The target is a protein of the SgcJ/EcaC oxidoreductase family, possibly just one domain of it. The site in question is a largely polar surface made of helices, neighbouring loops and a short piece of strand.

Target sequence: MSDASTQIEKLYRELLDFWNRQDVKGMASLFAMDGSIVGFDGSLMNGKIQMESEIGQIFAHHRTASYVGIIREIRLLRKDVALLRAVAGMVQKGENGKNRCI

The binder was an antibody Fv, beginning as: VH: EVQLEESGPELVKPGASVKISCKASGYSITDYAINWLRQKPGQGLEWIGWVNPRNSDYNEKFKDKATLTADTSSSIVYMHLSSLTSDDNAVYFCTRGDLGTEDRYWGEGTLLTVSS VL: DILMTQTPLSLPVSLGDQASISCRSSQSLLSYSGNTYLEWYLQKPGQSPTLLIYKVSNRASGVPDRFSGSGSGTDFTLKISRVEAEDLGVYYCFQLTQMPLTFGAGTKLEVK

The predicted pose of the binder on its target:
Amino acid sequence: MSDASTQIEKLYRELLDFWNRQDVKGMASLFAMDGSIVGFDGSLMNGKIQMESEIGQIFAHHRTASYVGIIREIRLLRKDVALLRAVAGMVQKGENGKNRCI
Amino acid sequence: EVQLEESGPELVKPGASVKISCKASGYSITDYAINWLRQKPGQGLEWIGWVNPRNSDYNEKFKDKATLTADTSSSIVYMHLSSLTSDDNAVYFCTRGDLGTEDRYWGEGTLLTVSS
Amino acid sequence: DILMTQTPLSLPVSLGDQASISCRSSQSLLSYSGNTYLEWYLQKPGQSPTLLIYKVSNRASGVPDRFSGSGSGTDFTLKISRVEAEDLGVYYCFQLTQMPLTFGAGTKLEVK
């Protein structure tokens, strides 16, 4: 069907896989140098370098859980821009971690 | 309740390798990483790296010196130090923490003496 | 790497004195999540370090209220309002905001 939609889904699966394997460099490799992550509490990791450092700190010093995701929507906004919406849940606890990436 | 039990003192010759262990009890080592630090005589602390059964990462300074591994079945974490010199004389600590809380657990330290 | 600079490196006191230890980082320790992961440890001879203060100003359980931590950004202070014999040893500041983790060189608190 859509080659672009398949590529976007693959990126999301890679993101979850890197997180679940605690692969800091793999996680960061999916982001542009000026990419960002916004946490559910509104916190911001702005830029690849900060992202690597803060994700590394999380894996080194916090209890971490694995996540599974259900893709709700992939919408092509432009030729080279897409929106993916997903619901992610924790495998080990009932806490809801992430709902969006990218 | 949570305890980190390190292996005993090591006396080795230059050029040898050593494997220091840290046995964790009271929690699952799949849930929290173990961090390794060293403290040379009369000096401060240096971070070596972290490890759990899924992954590890290293301070660039130590990436050619130390290898960190974990064995889930025994709940033991290991640090292998290679090509030892007198510069490696130190006490080596394993630690586990949780930055959201005050939970901090330290091994008693493993004294490594590299003697010519 | 974030350089952690402690002053003074040696702090001779009389018991009952107030003591003040400074820790300065080469970069802000404020993470973008809003947490500042600056900790203070006390190490007595032959022992592992023990946590005194986490996230700048929170006392760990069992730590007397004569210990207080303060600061923000790059400048941090540990104060001991009335030094007791059990407080003697080497104090370290420790940053966990950014990998690699880094420590100050230590401040030896000792009797004059």
């Amino acid at each position: 069907m859509s080659d672009a939609s398949t590529q976007i889904e693959k990126l999301y699966r890679e993101l979850l896989d890197f997180w679940n394997r605690q692969d800091v460099k793999g996680m960061a490799s999916l982001f542009a140098m000026d990419g960002s992550i916004v946490g559910f509490d509104g916190s911001l990791m702005n830029g690849k370098i900060q992202m690597e450092s803060e994700i590394g700190q999380i894996f080194a010093h916090h209890r971490t859980a694995s996540y599974v995701g259900i893709i709700r929507e992939i919408r092509l906004l432009r030729k080279d821009v897409a929106l993916l919406r997903a619901v992610a849940g924790m495998v080990q606890k009932g806490e809801n971690g992430k709902n969006r990436c990218i | 309740e949570v305890q980190l039990e390190e292996s005993g003192p090591e006396l080795v010759k230059p050029g040898a390798s050593v494997k220091i262990s840290c046995k964790a009890s009271g929690y699952s080592i799949t849930d929290y990483a173990i961090n390794w630090l060293r403290q040379k005589p009369g000096q401060g602390l240096e971070w070596i790296g972290w490890v759990n059964p899924r992954n590890s990462d290293y301070n660039e300074k130590f990436k050619d010196k130390a290898t960190l591994t974990a064995d889930t079945s025994s709940s033991i974490v290991y640090m292998h130090l290679s090509s030892l010199t007198s510069d490696d004389n130190a006490v080596y600590f394993c630690t586990r923490g949780d930055l959201g809380t005050e939970d901090r657990y330290w091994g008693e330290g493993t004294l490594l003496t590299v003697s010519s | 790497d974030i350089l952690m600079t402690q002053t003074p490196l040696s702090l001779p006191v009389s018991l009952g004195d107030q003591a003040s230890i400074s820790c300065r980082s080469s970069q802000s320790l404020l993470s973008y999540s809003g947490n500042t992961y600056l900790e203070w440890y006390l190490q007595k001879p032959g022992q592992s370090p023990t946590l005194l203060i986490y996230k700048v100003s929170n006392r760990a359980s069992g730590v007397p209220d004569r210990f207080s931590g303060s600061g923000s950004g790059t400048d941090f202070t540990l104060k001991i309002s009335r030094v007791e014999a059990e407080d003697l040893g080497v104090y370290y500041c420790f940053q966990l905001t950014q990998m690699p983790l880094t420590f100050g060189a230590g401040t030896k608190l000792e009797v004059k």

Every structure and binding outcome here was computed, and none was measured. Residues are numbered sequentially along each chain, not by an antibody scheme, and binder residues are marked heavy or light. The site takes in target Asn20 to Val24, Asp41, Ser43 and Leu44, and much of the stretch from Gln50 to Thr64. Each round made one or two replacements in the incumbent, the best design so far.

Round 1 changed light tyrosine 32 to proline in CDR-L1 and light glutamine 98 to leucine in CDR-L3. The starting design had no reliable placement on the target, so neither residue had known partners. Predicted affinity stayed about the same, and the start remained the incumbent. Stiffening one loop and removing an amide from the other left the pose unresolved.

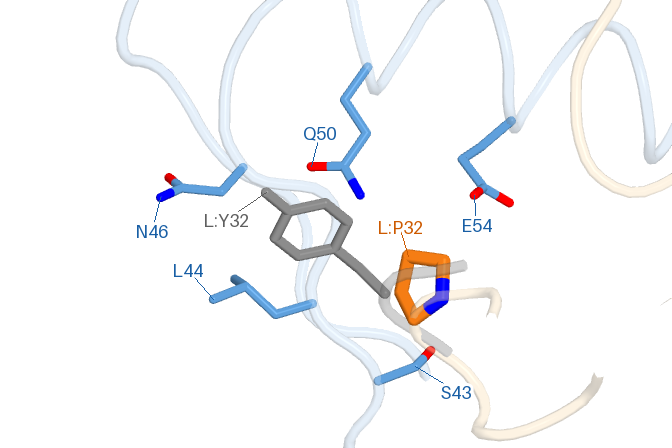
Light tyrosine 32 to proline, with the old side chain gray, the new one orange, and target Ser43, Leu44, Gln50 and Glu54 blue. Here and below, any dashes link polar atoms that lie close in one sampled model; some don't hold up in repeat predictions, and the text doesn't count them.

Round 2 took heavy tryptophan 50 to phenylalanine in CDR-H2, again with no established contacts. The variant was a poorer predicted binder and was dropped. Phenylalanine offers a smaller aromatic face, which may have mattered, though no dependable structure showed it.

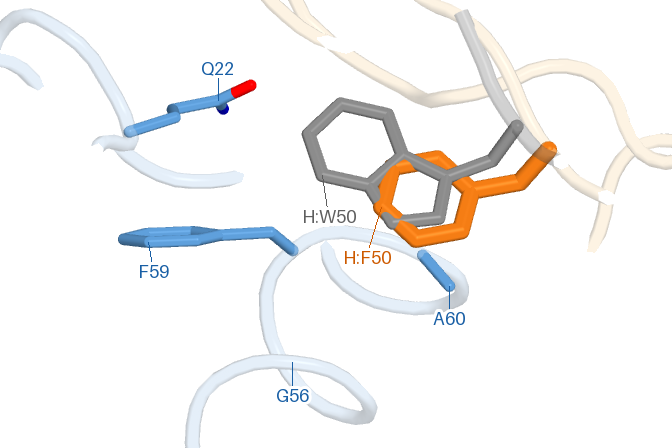
Heavy tryptophan 50 to phenylalanine, with target Gln22, Phe59 and Ala60.

In round 3, heavy aspartate 98 to glutamine neutralised and lengthened a CDR-H3 side chain whose partners were unknown. Computed binding went down. With the complex still uncertain, the effects of charge and length could not be separated.

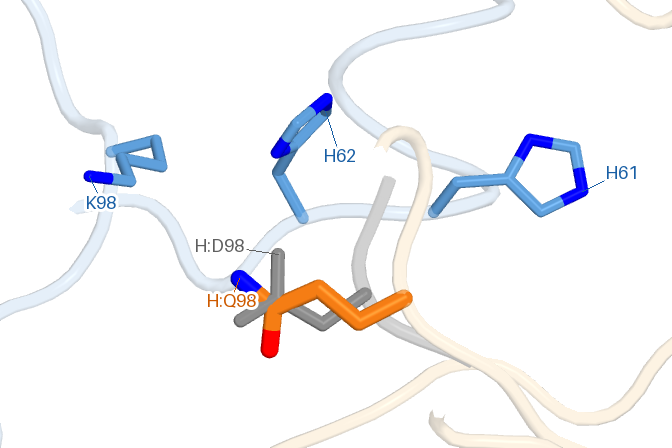
Heavy aspartate 98 to glutamine, with target His61, His62 and Lys98.

Round 4 put two charges into CDR-L1, changing light serine 33 to arginine and light tyrosine 37 to glutamate. Neither original had a defined contact. The pair scored level with the incumbent and was not kept. Both new residues can form salt bridges, but the antibody still found no definite position.

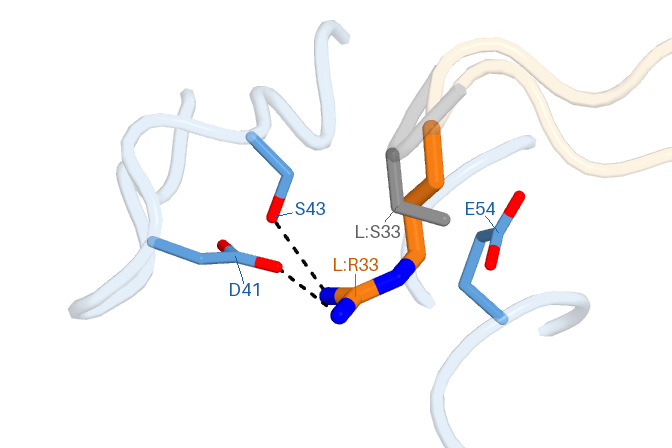
Light serine 33 to arginine, with target Asp41, Ser43 and Glu54.

Round 5 combined heavy asparagine 35 to glycine in CDR-H1 with light leucine 96 to phenylalanine in CDR-L3, both without known partners. Predicted affinity was lower. One site lost its side chain while the other gained bulk, and the uncertain model could not say which was responsible.

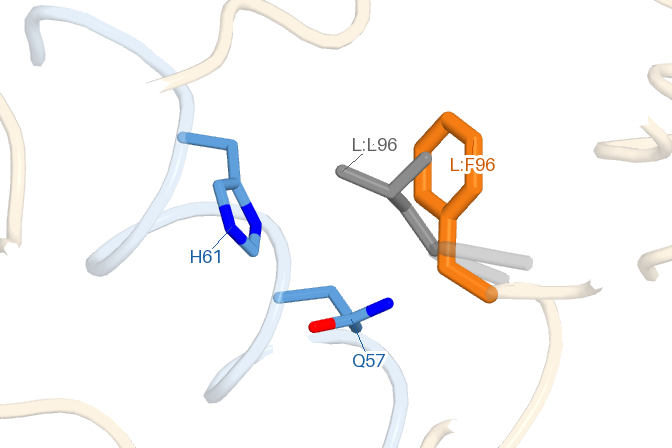
Light leucine 96 to phenylalanine, with target Gln57 and His61.

Heavy glycine 100 to aspartate, in round 6, added an acid to CDR-H3 where no contact had been established. Computed binding was essentially unchanged, and the incumbent stayed. The carboxylate gained no partner that could be trusted.

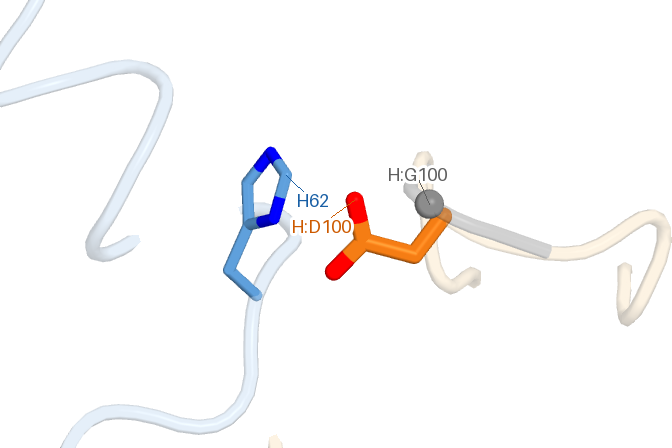
Heavy glycine 100 to aspartate, with target His62.

Round 7 revisited an unplaced CDR-L1 residue, changing light tyrosine 32 to lysine. This design scored below the incumbent. It traded a ring for a flexible positive chain, but no contacts were available to explain the loss.

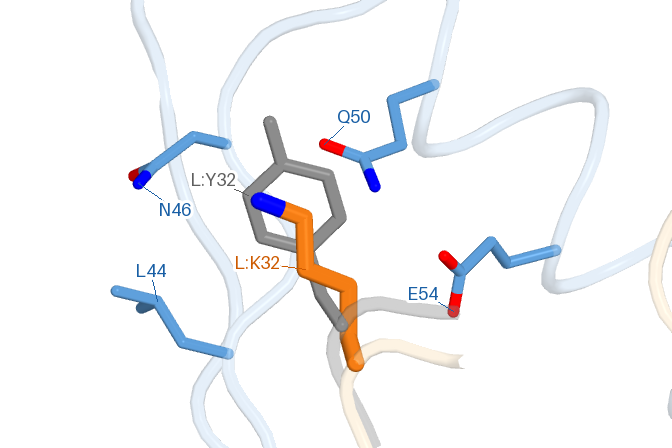
Light tyrosine 32 to lysine, with target Leu44, Gln50 and Glu54.

Round 8 changed light tyrosine 37 to methionine in the same loop, also with no known partner. Predicted affinity fell. Methionine lacks both the ring and the hydroxyl, though the unsettled pose left the cause open.

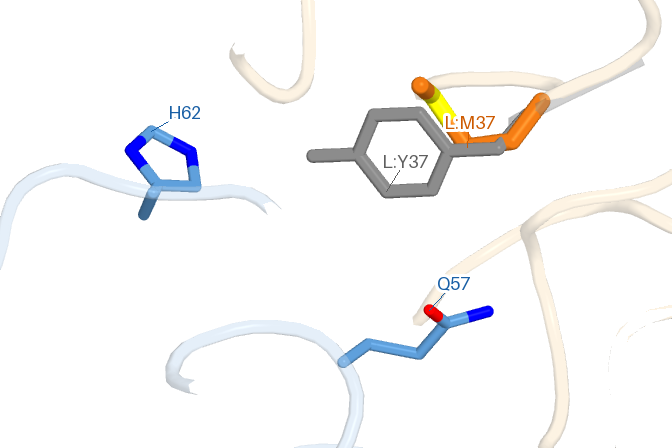
Light tyrosine 37 to methionine, with target Gln57 and His62.

Round 9 made two CDR-H1 replacements, heavy tyrosine 32 to arginine and heavy asparagine 35 to lysine, neither at a defined contact. The result was a poorer predicted binder, again without a reliable pose. Added positive charge might suit a site containing Arg21 and Arg63 badly, but that is only a guess.

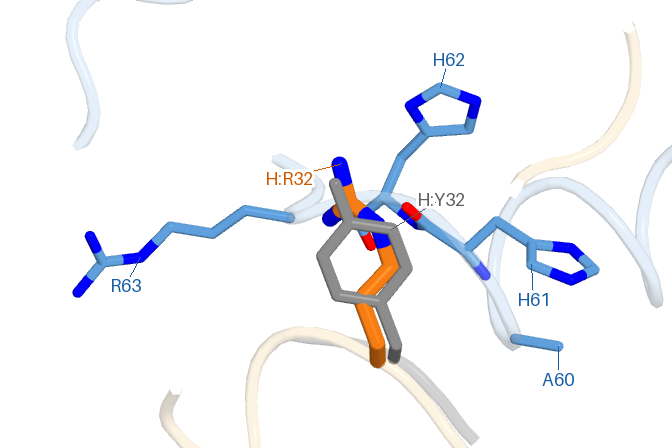
Heavy tyrosine 32 to arginine, with the old binder laid onto the new pose beside target Ala60, His61, His62 and Arg63.

Round 10 tested heavy asparagine 35 to alanine alone, its partners still unknown. Computed binding went down. Although the pose remained doubtful, this single replacement suggested that the asparagine supplied something a methyl group could not.

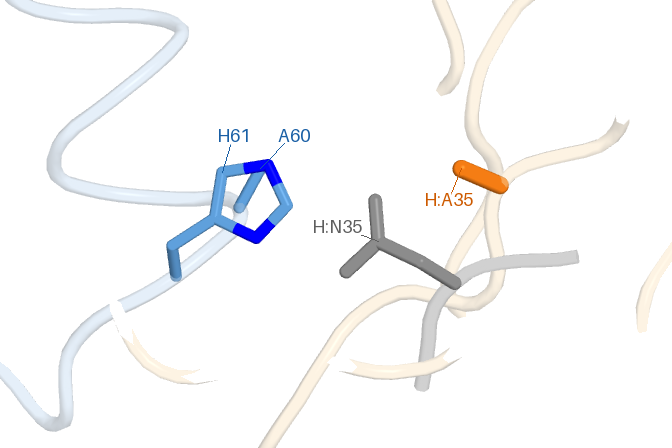
Heavy asparagine 35 to alanine, with target Ala60 and His61.

Round 11 changed heavy aspartate 98 to alanine and heavy leucine 99 to isoleucine, CDR-H3 neighbours with no assigned contacts. The pair scored below the incumbent and gave no trustworthy complex. Both designs lacking the aspartate had now lost ground, although here branching near the backbone at position 99 could also have contributed.

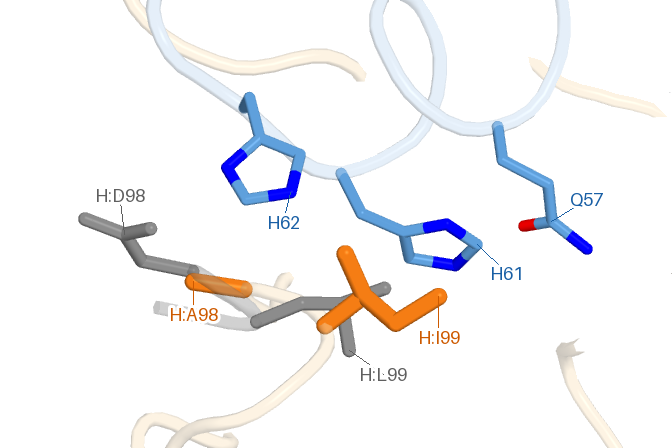
Heavy leucine 99 to isoleucine and heavy aspartate 98 to alanine, with target Gln57, His61 and His62.

Round 12 took heavy glycine 97 to asparagine, giving a side chain to a CDR-H3 position with no known contact. The modelled interface improved, and this design became the incumbent. The antibody now had a credible pose, with heavy Asn97 lying against target His61 and hydrogen bonding to it. A short amide suits a histidine ring because it can donate or accept a hydrogen bond, and replacing glycine may also have steadied the loop.

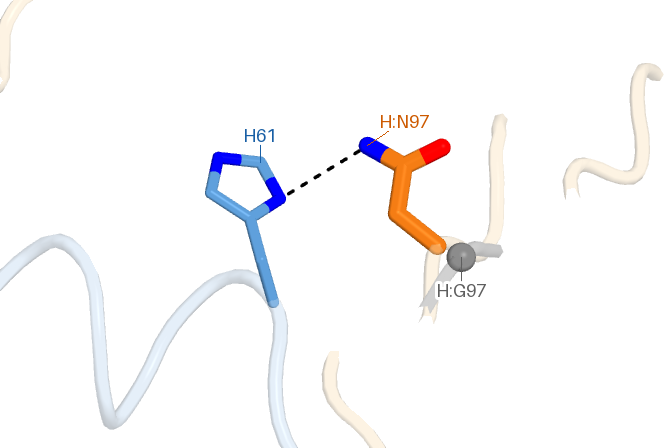
Heavy glycine 97 to asparagine, with target His61.

Round 13 paired heavy asparagine 35 to lysine with light tyrosine 32 to phenylalanine. In the incumbent, the asparagine hydrogen bonded to the backbone of target Ala60. The tyrosine rested on target Ser43, Met45 and Glu54, and its backbone hydrogen bonded to Glu54.

The modelled interface deteriorated, and both replacements were discarded. Heavy Lys35 kept the Ala60 bond and also pressed against His61. Light Phe32 added Leu44 to the packing but lost the bond to Glu54. That loss, or a long cation beside His61, could have been the cost, and the pairing could not distinguish them.

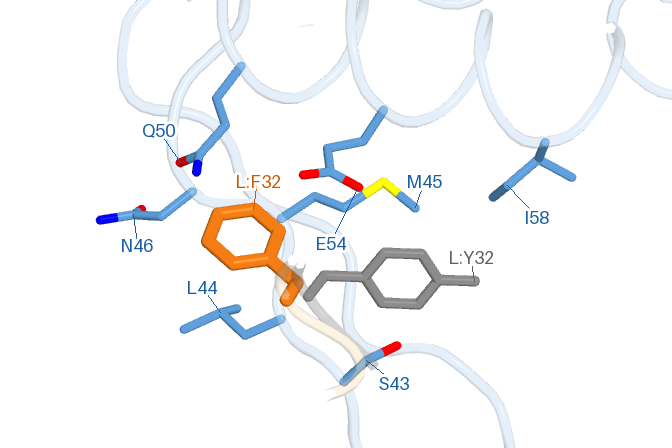
Light tyrosine 32 to phenylalanine, with target Ser43, Leu44, Met45 and Glu54.

Round 14 changed heavy asparagine 52 to tyrosine in CDR-H2 and light tyrosine 32 to serine. The asparagine had hydrogen bonded to target Gln22, while the tyrosine had its packing on Ser43, Met45 and Glu54 and its backbone bond to Glu54.

Predicted affinity was higher, and both replacements joined heavy Asn97 in the incumbent. Heavy Tyr52 lay against target Gln22 and Phe59 and hydrogen bonded to Thr64 and the Phe59 backbone. Light Ser32 gave up the packing but still bonded to Glu54. Plausibly, the new tyrosine bridged separate parts of the site while serine preserved a useful polar link, though neither was tested alone.

Other contacts shifted too. Heavy Arg54 left target Gln22 and Thr64 to settle against Arg21, despite their like charges. Heavy Asn55 lost its bond to the Gln22 backbone, and the backbone of light Leu96 gained one to Gln57.

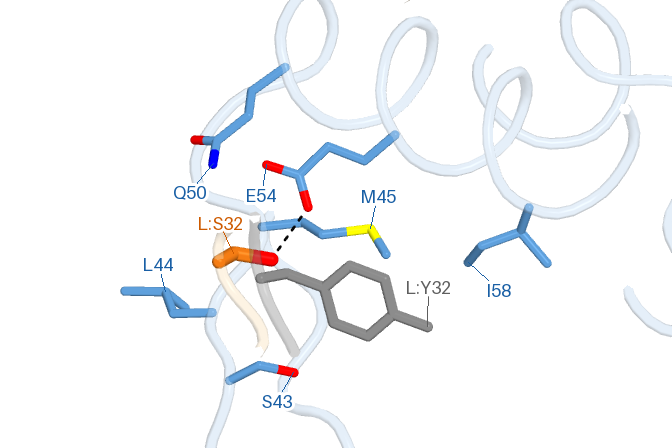
Light tyrosine 32 to serine, with target Ser43, Leu44, Met45 and Glu54.

Round 15 made two CDR-L3 replacements, light glutamine 98 to histidine and light leucine 101 to threonine. The glutamine only grazed target Ser53, and the leucine leaned on His61. Computed binding went up, and both were kept. Light His98 made no lasting contact, whereas light Thr101 hydrogen bonded to His61. A second polar side chain for that histidine is the likelier explanation, but the two replacements were not separated.

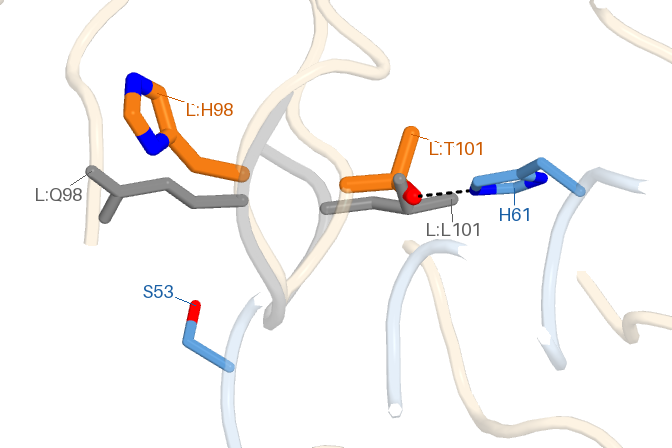
Light leucine 101 to threonine and light glutamine 98 to histidine, with target Ser53 and His61.

That design was the best overall, a far better predicted binder than the start, with a confidently modelled interface. It carried heavy Tyr52 and Asn97 and light Ser32, His98 and Thr101.

Final sequence: VH: EVQLEESGPELVKPGASVKISCKASGYSITDYAINWLRQKPGQGLEWIGWVYPRNSDYNEKFKDKATLTADTSSSIVYMHLSSLTSDDNAVYFCTRNDLGTEDRYWGEGTLLTVSS VL: DILMTQTPLSLPVSLGDQASISCRSSQSLLSSSGNTYLEWYLQKPGQSPTLLIYKVSNRASGVPDRFSGSGSGTDFTLKISRVEAEDLGVYYCFQLTHMPTTFGAGTKLEVK

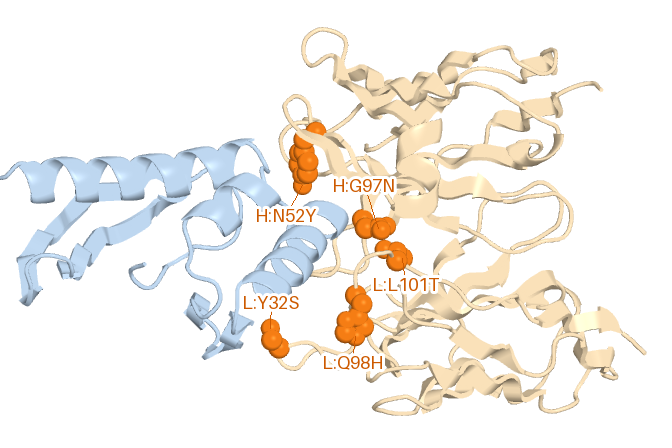
The whole final complex, with the target pale blue, the binder pale orange and side chains that differ from the start as orange spheres.

For this target, the predictions favor a binder built around His61. Small polar side chains, heavy Asn97 and light Thr101, hydrogen bonded to it, while heavy Leu99 and light Leu96 packed around it. Exposed target backbone offered further anchors, with heavy Asn35 bonding to Ala60, and the main chains of heavy Leu99 and Asp31 to His61 and Thr64.

Large aromatics suited the neighbouring surface. Heavy Trp50 covered target Gln22, Val24, Phe59 and Ala60, heavy Tyr52 added packing and hydrogen bonds, and heavy Tyr32 lay on His62 and Arg63. Light Met99 covered Gly56, Gln57 and Ala60, and at light position 32 a small hydrogen bonding partner for Glu54 appeared sufficient.

The predictions argue against shrinking heavy Trp50, replacing heavy Asn35 or Asp98, and putting lysine at light 32 or methionine at light 37. Most of that evidence came from designs without a reliable pose, so those cautions are less secure than the preference for short polar side chains at His61.